The target is Replication factor A protein 3 from Marasmiaceae, or possibly one domain of it.

Target sequence: MDDKSPPVNSSMLPKFLGKKVRLTCKVINVNEQASRATVQASDGGDVVVQFYGDLEIKNTFIEVVGTVVDETTIKHEATINLGDELGM

Starting nanobody (VHH), numbered sequentially along the chain: QVQLVESGGGLVQAGGSLRLSCAASGSISSLLHMGWYRQAPGKQRELVAVIRSDGKTYYADSVEGRSTISSDNAKNTVYLQLSSLKPEDTAVYYCNAREILGRYPADYYDYWGQGTQVTVSS

Here is the predicted structure of the unmutated complex.
Amino acid sequence: MDDKSPPVNSSMLPKFLGKKVRLTCKVINVNEQASRATVQASDGGDVVVQFYGDLEIKNTFIEVVGTVVDETTIKHEATINLGDELGM
Amino acid sequence: QVQLVESGGGLVQAGGSLRLSCAASGSISSLLHMGWYRQAPGKQRELVAVIRSDGKTYYADSVEGRSTISSDNAKNTVYLQLSSLKPEDTAVYYCNAREILGRYPADYYDYWGQGTQVTVSS
């Protein structure tokens, strides 16, 4: 139970430092050179997704699974593509 | 360019306290966030504490309640007060300054200090 990746929004990240979370978000921008993406969470706040290799983004709306590494950043572990025209 | 110089590390007994200092110099931006990270042997570098330019602070769970990050803007210096030190706090502590480069939060540059060793004996 405690090992599940709880769904979070941007304001919850500081409470989950070092923990695995799920973030439903809209992809805003991908900075390939820095290996970081900016995404917008359901509460409207921006989150940085730090990735290694392929982020596997195919849609505008995704769910990111990863570990919170600072108050605004998730280290990517997995992507679930949700669609281009659907709400979160 | 921003240069960061840490000080205040050393050897301390468990239960003791230390204050780490980081002085920033060079081309300092008002959009600069500062923080402390640490890396123990064989482990990945991890966040300890961060202070944003608006004064908000965030702490890793492992040090919350035992640490305080603060800044002296007149001296461009950030402090990390650690108390109730444990052997697992033994690590190299790095000062970080993050310069925001663009409109997107993912567009930043990290500056790092040389690190200062903290060793907590049991």
């Amino acid at each position: 139970m405690d090992d599940k990746s709880p769904p979070v929004n941007s304001s919850m990240l500081p409470k989950f430092l070092g923990k695995k979370v799920r973030l439903t978000c809209k992809v805003i921008n991908v900075n390939e050179q820095a290996s970081r993406a900016t995404v917008q969470a359901s509460d409207g706040g921006d989150v940085v997704v730090q990735f290694y290799g392929d982020l596997e983004i195919k849609n505008t709306f995704i769910e990111v699974v990863g570990t919170v590494v600072d108050e605004t950043t998730i280290k990517h572990e997995a992507t679930i593509n949700l669609g281009d025209e659907l709400g979160m | 360019q921003v240069q960061l110089v840490e000080s205040g590390g050393g050897l301390v007994q468990a239960g003791g306290s230390l204050r780490l200092s980081c002085a920033a110099s060079g081309s300092i931006s008002s959009l600069l966030h500062m923080g402390w990270y640490r890396q123990a042997p064989g482990k990945q570098r991890e966040l300890v504490a961060v202070i944003r330019s608006d004064g908000k602070t965030y702490y890793a769970d492992s040090v919350e309640g035992r640490s305080t990050i603060s800044s002296d803007n007149a001296k461009n210096t950030v402090y990390l007060q650690l108390s109730s030190l444990k052997p697992e706090d033994t690590a190299v502590y790095y000062c970080n300054a993050r310069e925001i480069l663009g409109r997107y939060p993912a567009d930043y540059y990290d500056y790092w200090g040389q690190g200062t060793q903290v060793t907590v004996s049991s």

All structures and binding changes described here come from computation, not experiment.

## Mutant 1: L32→G + P105→I

The nanobody's L32, in CDR1, has no stable contact with the target, while P105 in CDR3 rests against target T38 and D46. Together the mutations are predicted to stabilize the complex, and this mutant becomes the current lead.

I105 lies along target strand residues D46, V47 and V48, and the binder's Y104 now reaches T38. Better hydrophobic coverage of the valines is a plausible reason, though G32 may contribute without touching the target.

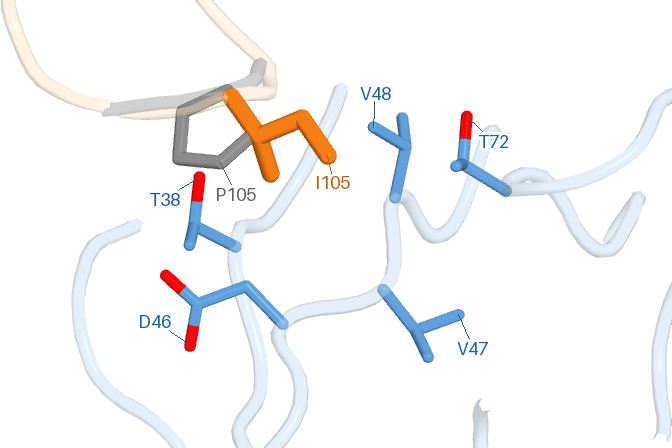
P105→I beside target T38, D46, V47, V48 and T72, with the old side chain in gray, the new one in orange and target residues in blue. Dashes in these pictures mark polar contacts in a single prediction; the text goes by what most predictions agree on, which may be fewer bonds.

## Mutant 2: Y58→M + Y108→N

Y58 in CDR2 sits against target P14 and E71. Y108 in CDR3 hydrogen-bonds to target R36 through both backbone and side chain, and leans on R36 and V48. The pair is predicted to destabilize the complex severely.

No reliable binding mode emerges. Losing aromatic rings at separate parts of the interface could explain this, but their effects can't be separated.

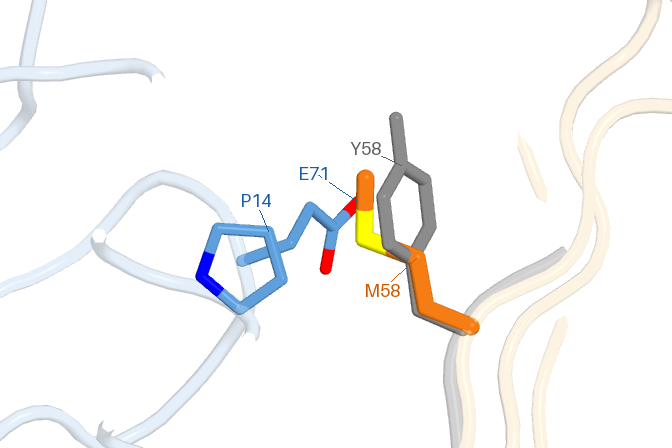
Y58→M near target P14 and E71, overlaid on the earlier design's pose.

## Mutant 3: Y108→E

Here only the tyrosine lying against target R36 and V48 changes. The prediction is a strongly destabilized complex.

The model cannot place this mutant with confidence. Glutamate might seem a natural partner for arginine, but it probably cannot replace the broad surface that a ring offers.

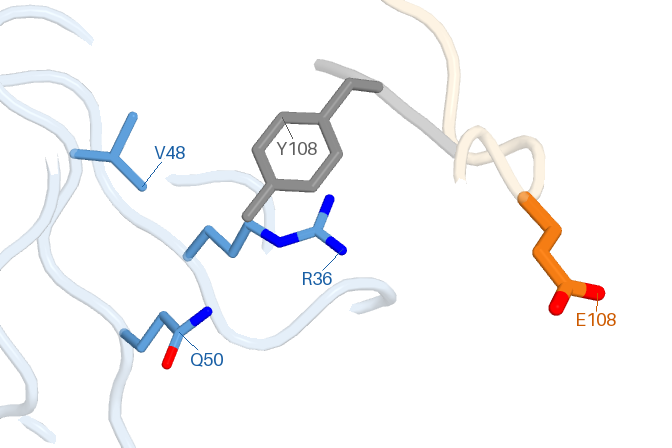
Y108→E near target R36, V48 and Q50, overlaid on the earlier design's pose.

## Mutant 4: Y109→E

The next CDR3 residue, Y109, makes no lasting contact with the target. Glutamate here is predicted to stabilize the complex, so the current lead now includes it.

E109 doesn't touch the target either. New contacts instead appear around target E71: a hydrogen bond from the binder's H33, packing from V50 and a salt bridge from R52. The effect seems indirect, perhaps a shift in how the loops sit.

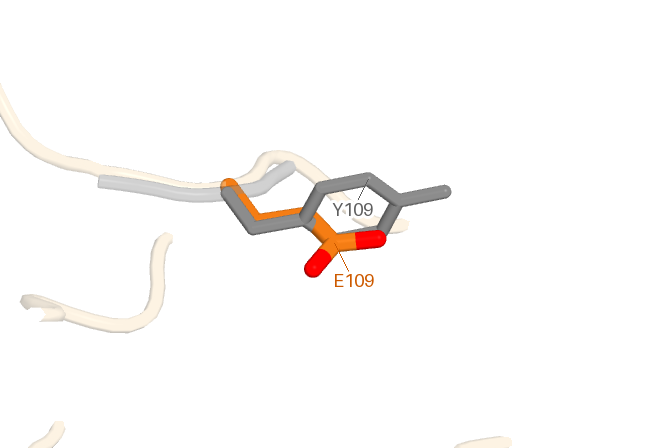
Y109→E, with no target residue close enough to be drawn.

## Mutant 5: R98→Y + I105→S

In CDR3, R98 forms a salt bridge with target D70, and I105 covers target D46, V47 and V48. A large destabilization of the complex is predicted.

There is no dependable pose to inspect. Serine is probably too small and polar for the valine patch, though a bulky tyrosine at 98 could also be responsible.

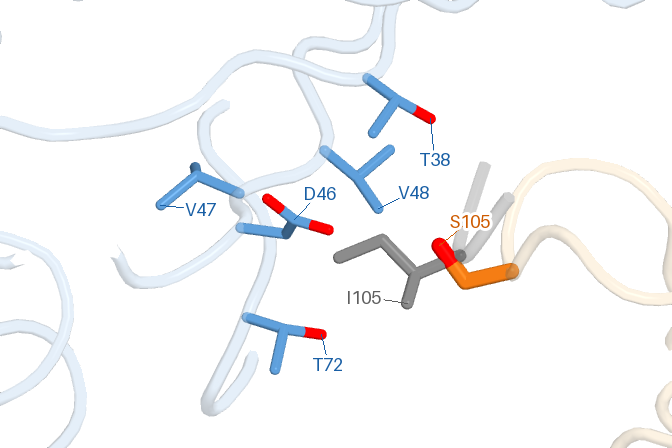
I105→S near target D46, V47, V48 and T72, overlaid on the earlier design's pose.

## Mutant 6: H33→R + Y58→F + I105→L

H33 in CDR1 hydrogen-bonds to target E71, Y58 touches P14 and E71, and I105 lies on the D46–V48 stretch. This combination is predicted to stabilize the complex and takes over as the current lead.

R33 forms salt bridges with both D70 and E71, while the binder's R52 gives up its bridge to E71. F58 keeps the tyrosine's contacts, and L105 adds target T72 to those of isoleucine. Better charge pairing and wider packing may both help, but no single mutation can take the credit.

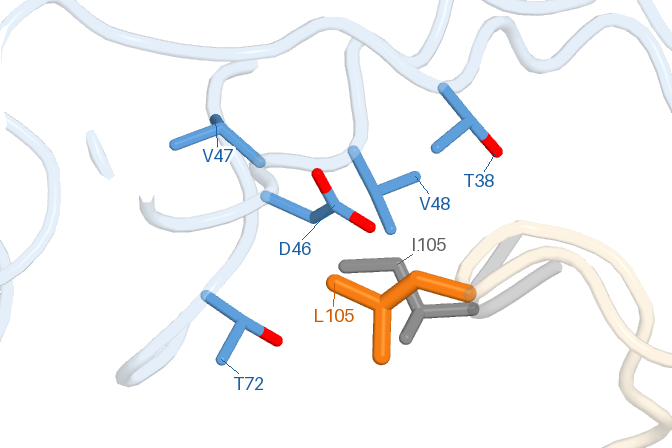
I105→L among target T38, D46, V47, V48 and T72.

## Mutant 7: Y104→F

Y104 in CDR3 rests on target strand residues I28 and N29. Removing its hydroxyl is predicted to leave the complex about as stable, and the current lead keeps tyrosine.

F104 touches the same residues, which suggests that the ring does the useful work.

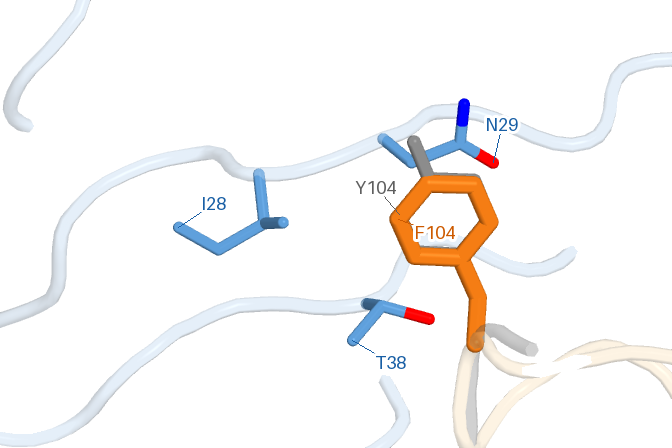
Y104→F beside target I28, N29 and T38.

## Mutant 8: V50→I + R98→K + Y108→G

The binder's V50, in CDR2, touches target E71, R98 pairs with D70, and Y108 lies against R36. These mutations are predicted to destabilize the complex heavily.

No trustworthy pose is found. The first two changes are conservative, so suspicion falls on glycine, especially since changing Y108 alone was costly in mutant 3.

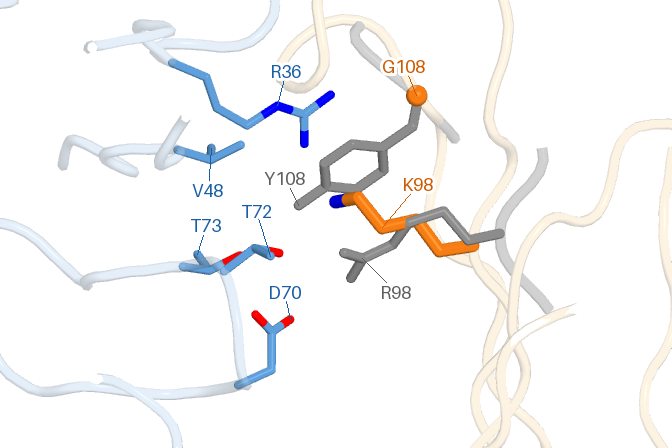
Y108→G and R98→K with target R36, V48, D70, T72 and T73.

## Mutant 9: Y108→E

This mutation returns on a lead that has since gained E109, R33, F58 and L105. The tyrosine still hydrogen-bonds to target R36 and lies against it. Once more, the complex is predicted to be greatly destabilized.

This time there is a pose. E108 keeps only the backbone hydrogen bond and forms no salt bridge with R36. The binder's L105 loses target V47 and T72, and A106 loses V48 while gaining a backbone hydrogen bond to N31. The tyrosine apparently helps seat the neighboring CDR3 residues too.

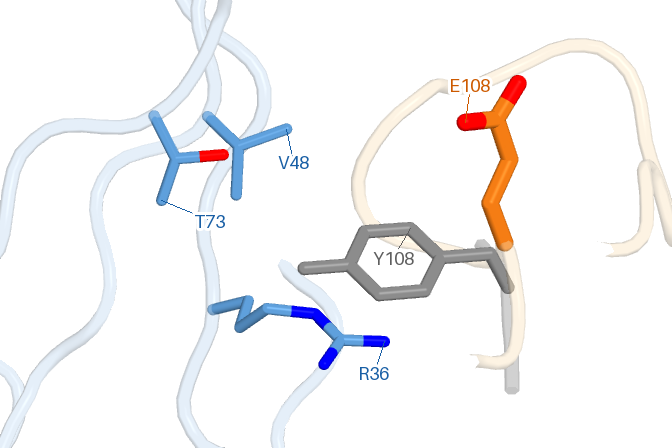
Y108→E beside target R36, V48 and T73.

## Mutant 10: Y104→T + A106→Y

Y104 covers target I28 and N29. A106, also in CDR3, nestles against target R36, A37, T38 and V48, with backbone hydrogen bonds to R36 and T38. The mutant is predicted to destabilize the complex by a wide margin.

T104 only grazes N29 and T38. Y106 spreads toward N29 and N31 but loses V48 and the backbone bond to T38. The binder's V50, L105 and D107 also lose contacts with target E71, T72 and N31, respectively. A large ring at 106 may pry the loop out of position, while threonine leaves I28 uncovered.

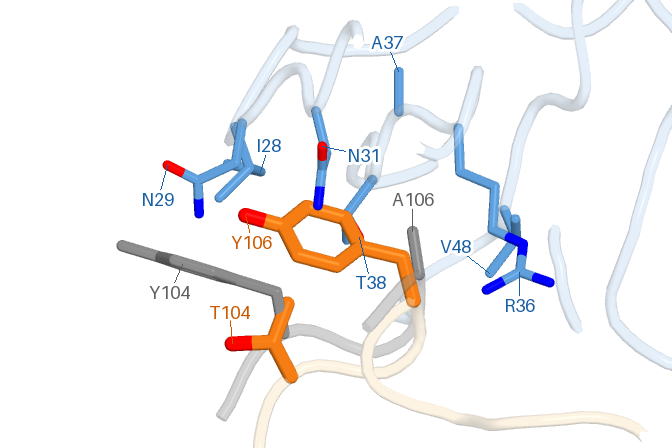
A106→Y and Y104→T with target I28, N29, N31, R36, T38 and V48.

## Mutant 11: Y104→N + L105→Q

Y104 lies on target I28 and N29, and L105 spans D46, V47, V48 and T72. Making both into polar amides is predicted to destabilize the complex sharply.

N104 hydrogen-bonds to N29 and T38 but leaves I28, and Q105 retains only D46. The binder's A106 also loses packing against T38 and V48. The new hydrogen bonds seem a poor trade for hydrophobic contact.

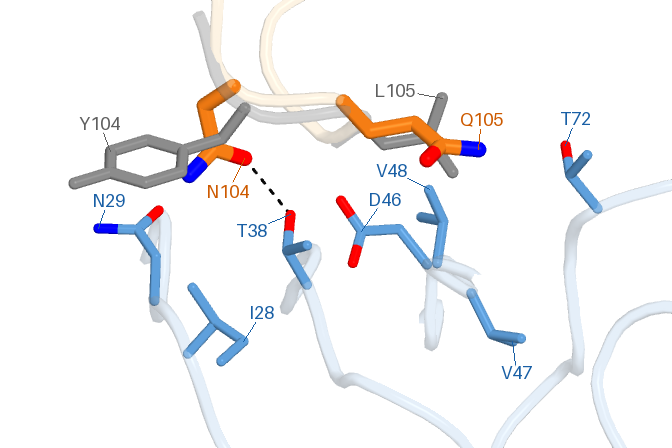
L105→Q and Y104→N with target I28, N29, T38, D46, V47 and V48.

## Mutant 12: Y59→G + Y104→T

Y59 in CDR2 only brushes target L17, whereas Y104 sits against I28 and N29. The predicted result is a major destabilization of the complex.

G59 has no persistent contact, and T104 turns to T38, hydrogen-bonding there and abandoning I28 and N29. The binder's V50 loses E71, and A106 loses packing against T38. The missing ring at 104 is a likely cause, although glycine could also loosen CDR2.

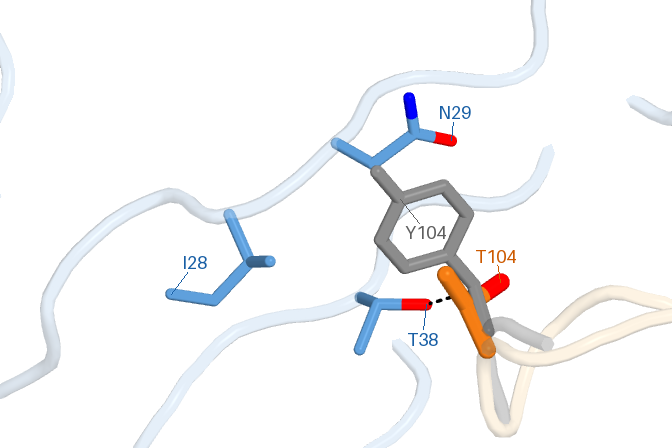
Y104→T beside target I28, N29 and T38.

## Mutant 13: Y59→L

Now the binder's Y59, with its faint contact to target L17, changes alone. Predicted stability is essentially unchanged, and the mutation is not carried forward.

L59 makes no regular contact with the target, so touching L17 from here appears unimportant. That strengthens the case against T104 in mutant 12, though leucine says little about glycine's effect on the backbone.

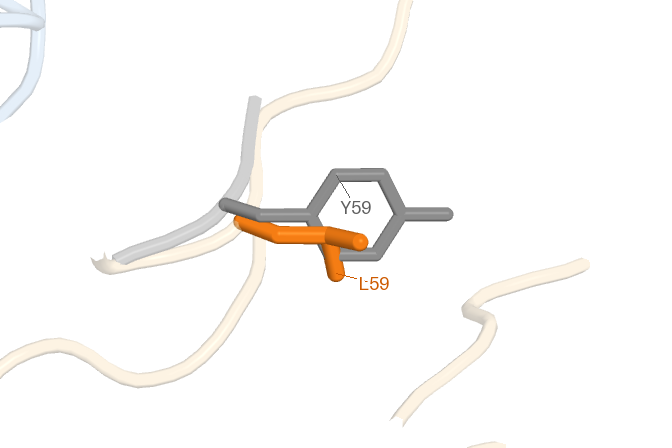
Y59→L, with no target residue near enough to be shown.

## Mutant 14: V50→N

The binder's V50 rests against E71 in a target loop. Asparagine is predicted to neither stabilize nor destabilize the complex appreciably, so valine stays.

N50 keeps that contact and adds a hydrogen bond to E71, while the binder's Y108 regains target V48. The bond may only repay the cost of stripping water from the polar groups.

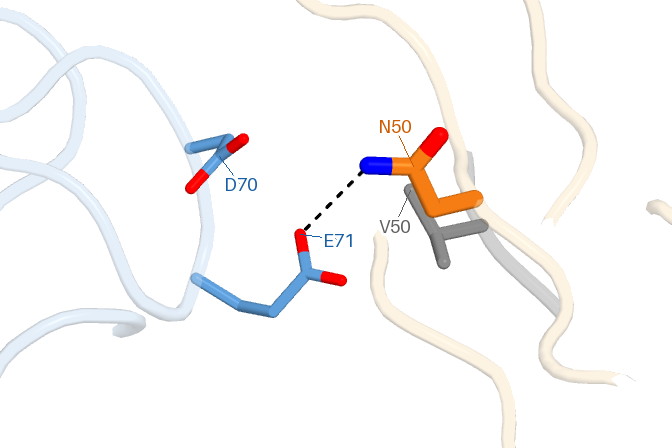
V50→N beside target D70 and E71.

## Mutant 15: V50→K + F58→K + A106→Q

V50 and F58 both touch target E71, F58 also meets P14, and A106 fits against R36–T38 and V48. Together these mutations are predicted to destabilize the complex drastically.

The binding mode becomes uncertain. Lysines could in principle pair with E71, but the lost ring at 58 or crowding at 50 or 106 may outweigh any attraction.

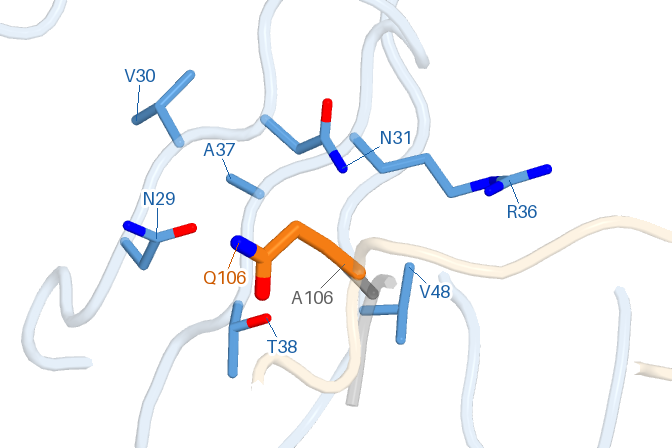
A106→Q near target N31, R36, A37, T38 and V48, overlaid on the earlier design's pose.

## Mutant 16: R33→Y + Y104→F

R33 bridges to target D70 and E71, and Y104 covers I28 and N29. This pair is predicted to destabilize the complex.

F104 keeps the ring's contacts, but Y33 hardly reaches D70. The binder's V50 loses E71, while F58 picks up target L17. Since Y104→F alone made little difference on this same lead, the loss points to R33→Y, most likely through the missing salt bridges.

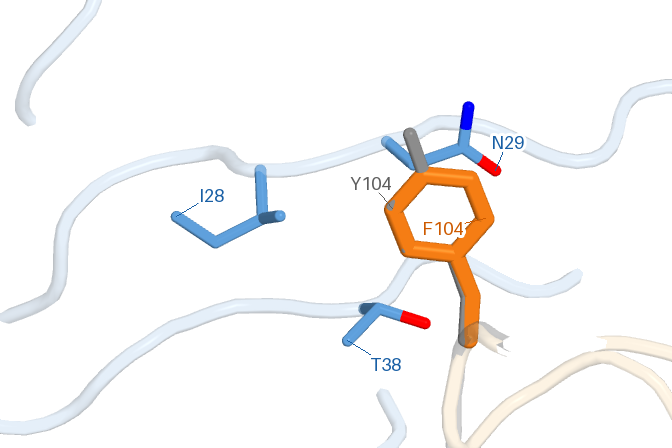
Y104→F next to target I28, N29 and T38.

## Mutant 17: V50→R + F58→G + Y104→H

V50 touches target E71, F58 touches P14 and E71, and Y104 touches I28 and N29. The complex is predicted to be strongly destabilized.

R50 gains a salt bridge with E71, and the binder's Y108 reaches V48. However, G58 loses its hold on the target, H104 keeps only N29, and the framework residue L47 loses target L17. The added charge pair apparently cannot make up for so much lost packing.

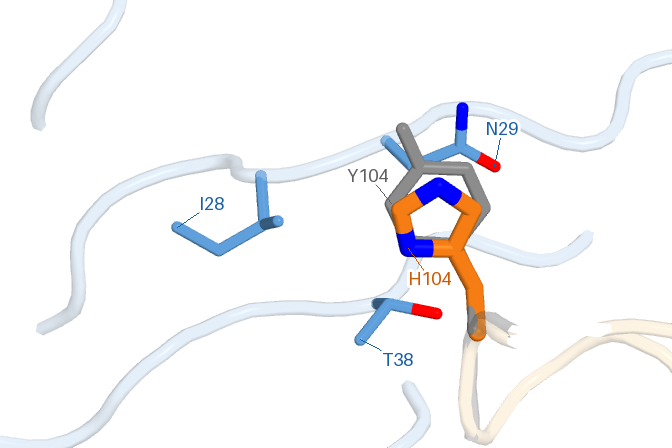
Y104→H beside target I28, N29 and T38.

## Mutant 18: R98→S

The binder's R98 forms a salt bridge with target D70. Serine is predicted to have little effect on the stability of the complex, and the current lead is retained.

S98 makes no sustained contact. The binder's R52 resumes its salt bridge with E71, while V50 loses that residue. The R98 bridge looks dispensable here, perhaps because R33 also serves D70. This makes I105→S more suspect in mutant 5, although that lead lacked R33.

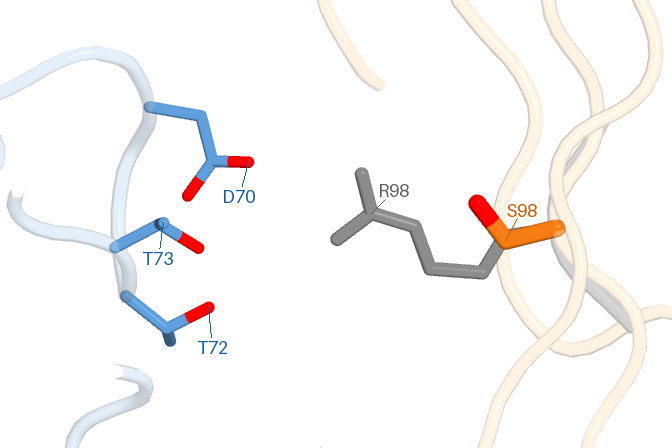
R98→S near target D70, T72 and T73.

## Mutant 19: L105→I + A106→T + D107→N

In CDR3, L105 spans target D46–V48 and T72, A106 sits against R36–T38 and V48, and D107 hydrogen-bonds to N31. Changing all three is predicted to destabilize the complex greatly.

I105 loses T72. T106 keeps alanine's packing and bonds to R36 and T38, but its backbone now bonds to N31 instead of T38. N107 still bonds to N31. These modest differences don't explain such a large drop. Isoleucine served in earlier leads, so branching at 106 or the lost charge at 107 may matter.

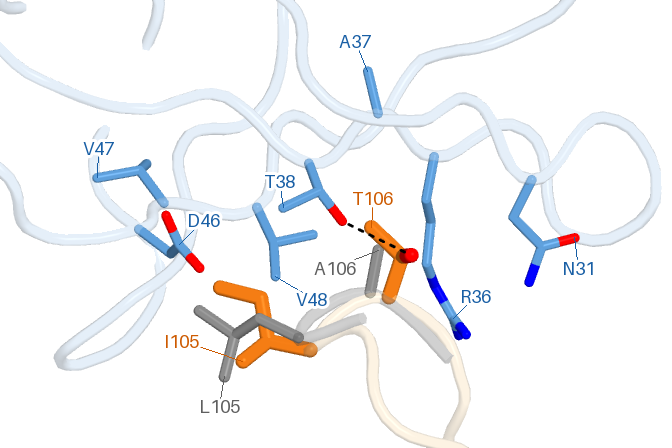
A106→T and L105→I with target N31, R36, T38, D46, V47 and V48.

## The final design

The best design overall is mutant 6, which differs from the start by L32→G + H33→R + Y58→F + P105→L + Y109→E. It is predicted to form a much more stable complex than the starting nanobody, and its interface is modelled with confidence.

Final sequence: QVQLVESGGGLVQAGGSLRLSCAASGSISSLGRMGWYRQAPGKQRELVAVIRSDGKTFYADSVEGRSTISSDNAKNTVYLQLSSLKPEDTAVYYCNAREILGRYLADYEDYWGQGTQVTVSS

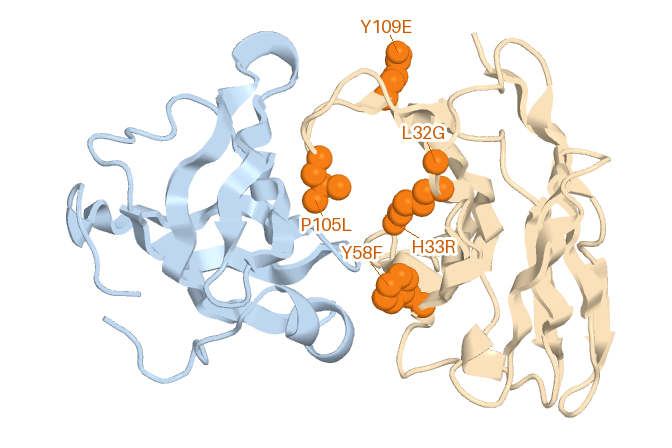
The whole final complex, with the target in pale blue, the binder in pale orange and side chains that differ from the start as orange spheres.

## What this target wants

The predictions favor a CDR3 whose residues 104–108 lie closely against the target's strands. They favor tyrosine or phenylalanine at 104 over target I28 and N29, and leucine or isoleucine at 105 over V47 and V48. A small alanine at 106 goes with backbone bonds to R36 and T38, and D107 bonds to N31. Tyrosine at 108, against R36, has the most direct support.

Around the target's acidic D70 and E71, the predictions favor arginine at binder position 33 and a ring at 58 that also meets P14, with framework L47 against L17 and D70. Glutamate at 109 seems to help indirectly. There is some freedom elsewhere, since N50, L59 and S98 are each tolerated.

The predictions argue against losing the ring at 108 or putting tyrosine at 33. Polar replacements at 104 and 105, larger residues at 106 and nonaromatic residues at 58 also fare badly, though only tested in combinations. An extra hydrogen bond or salt bridge does not appear to compensate for lost packing on this surface.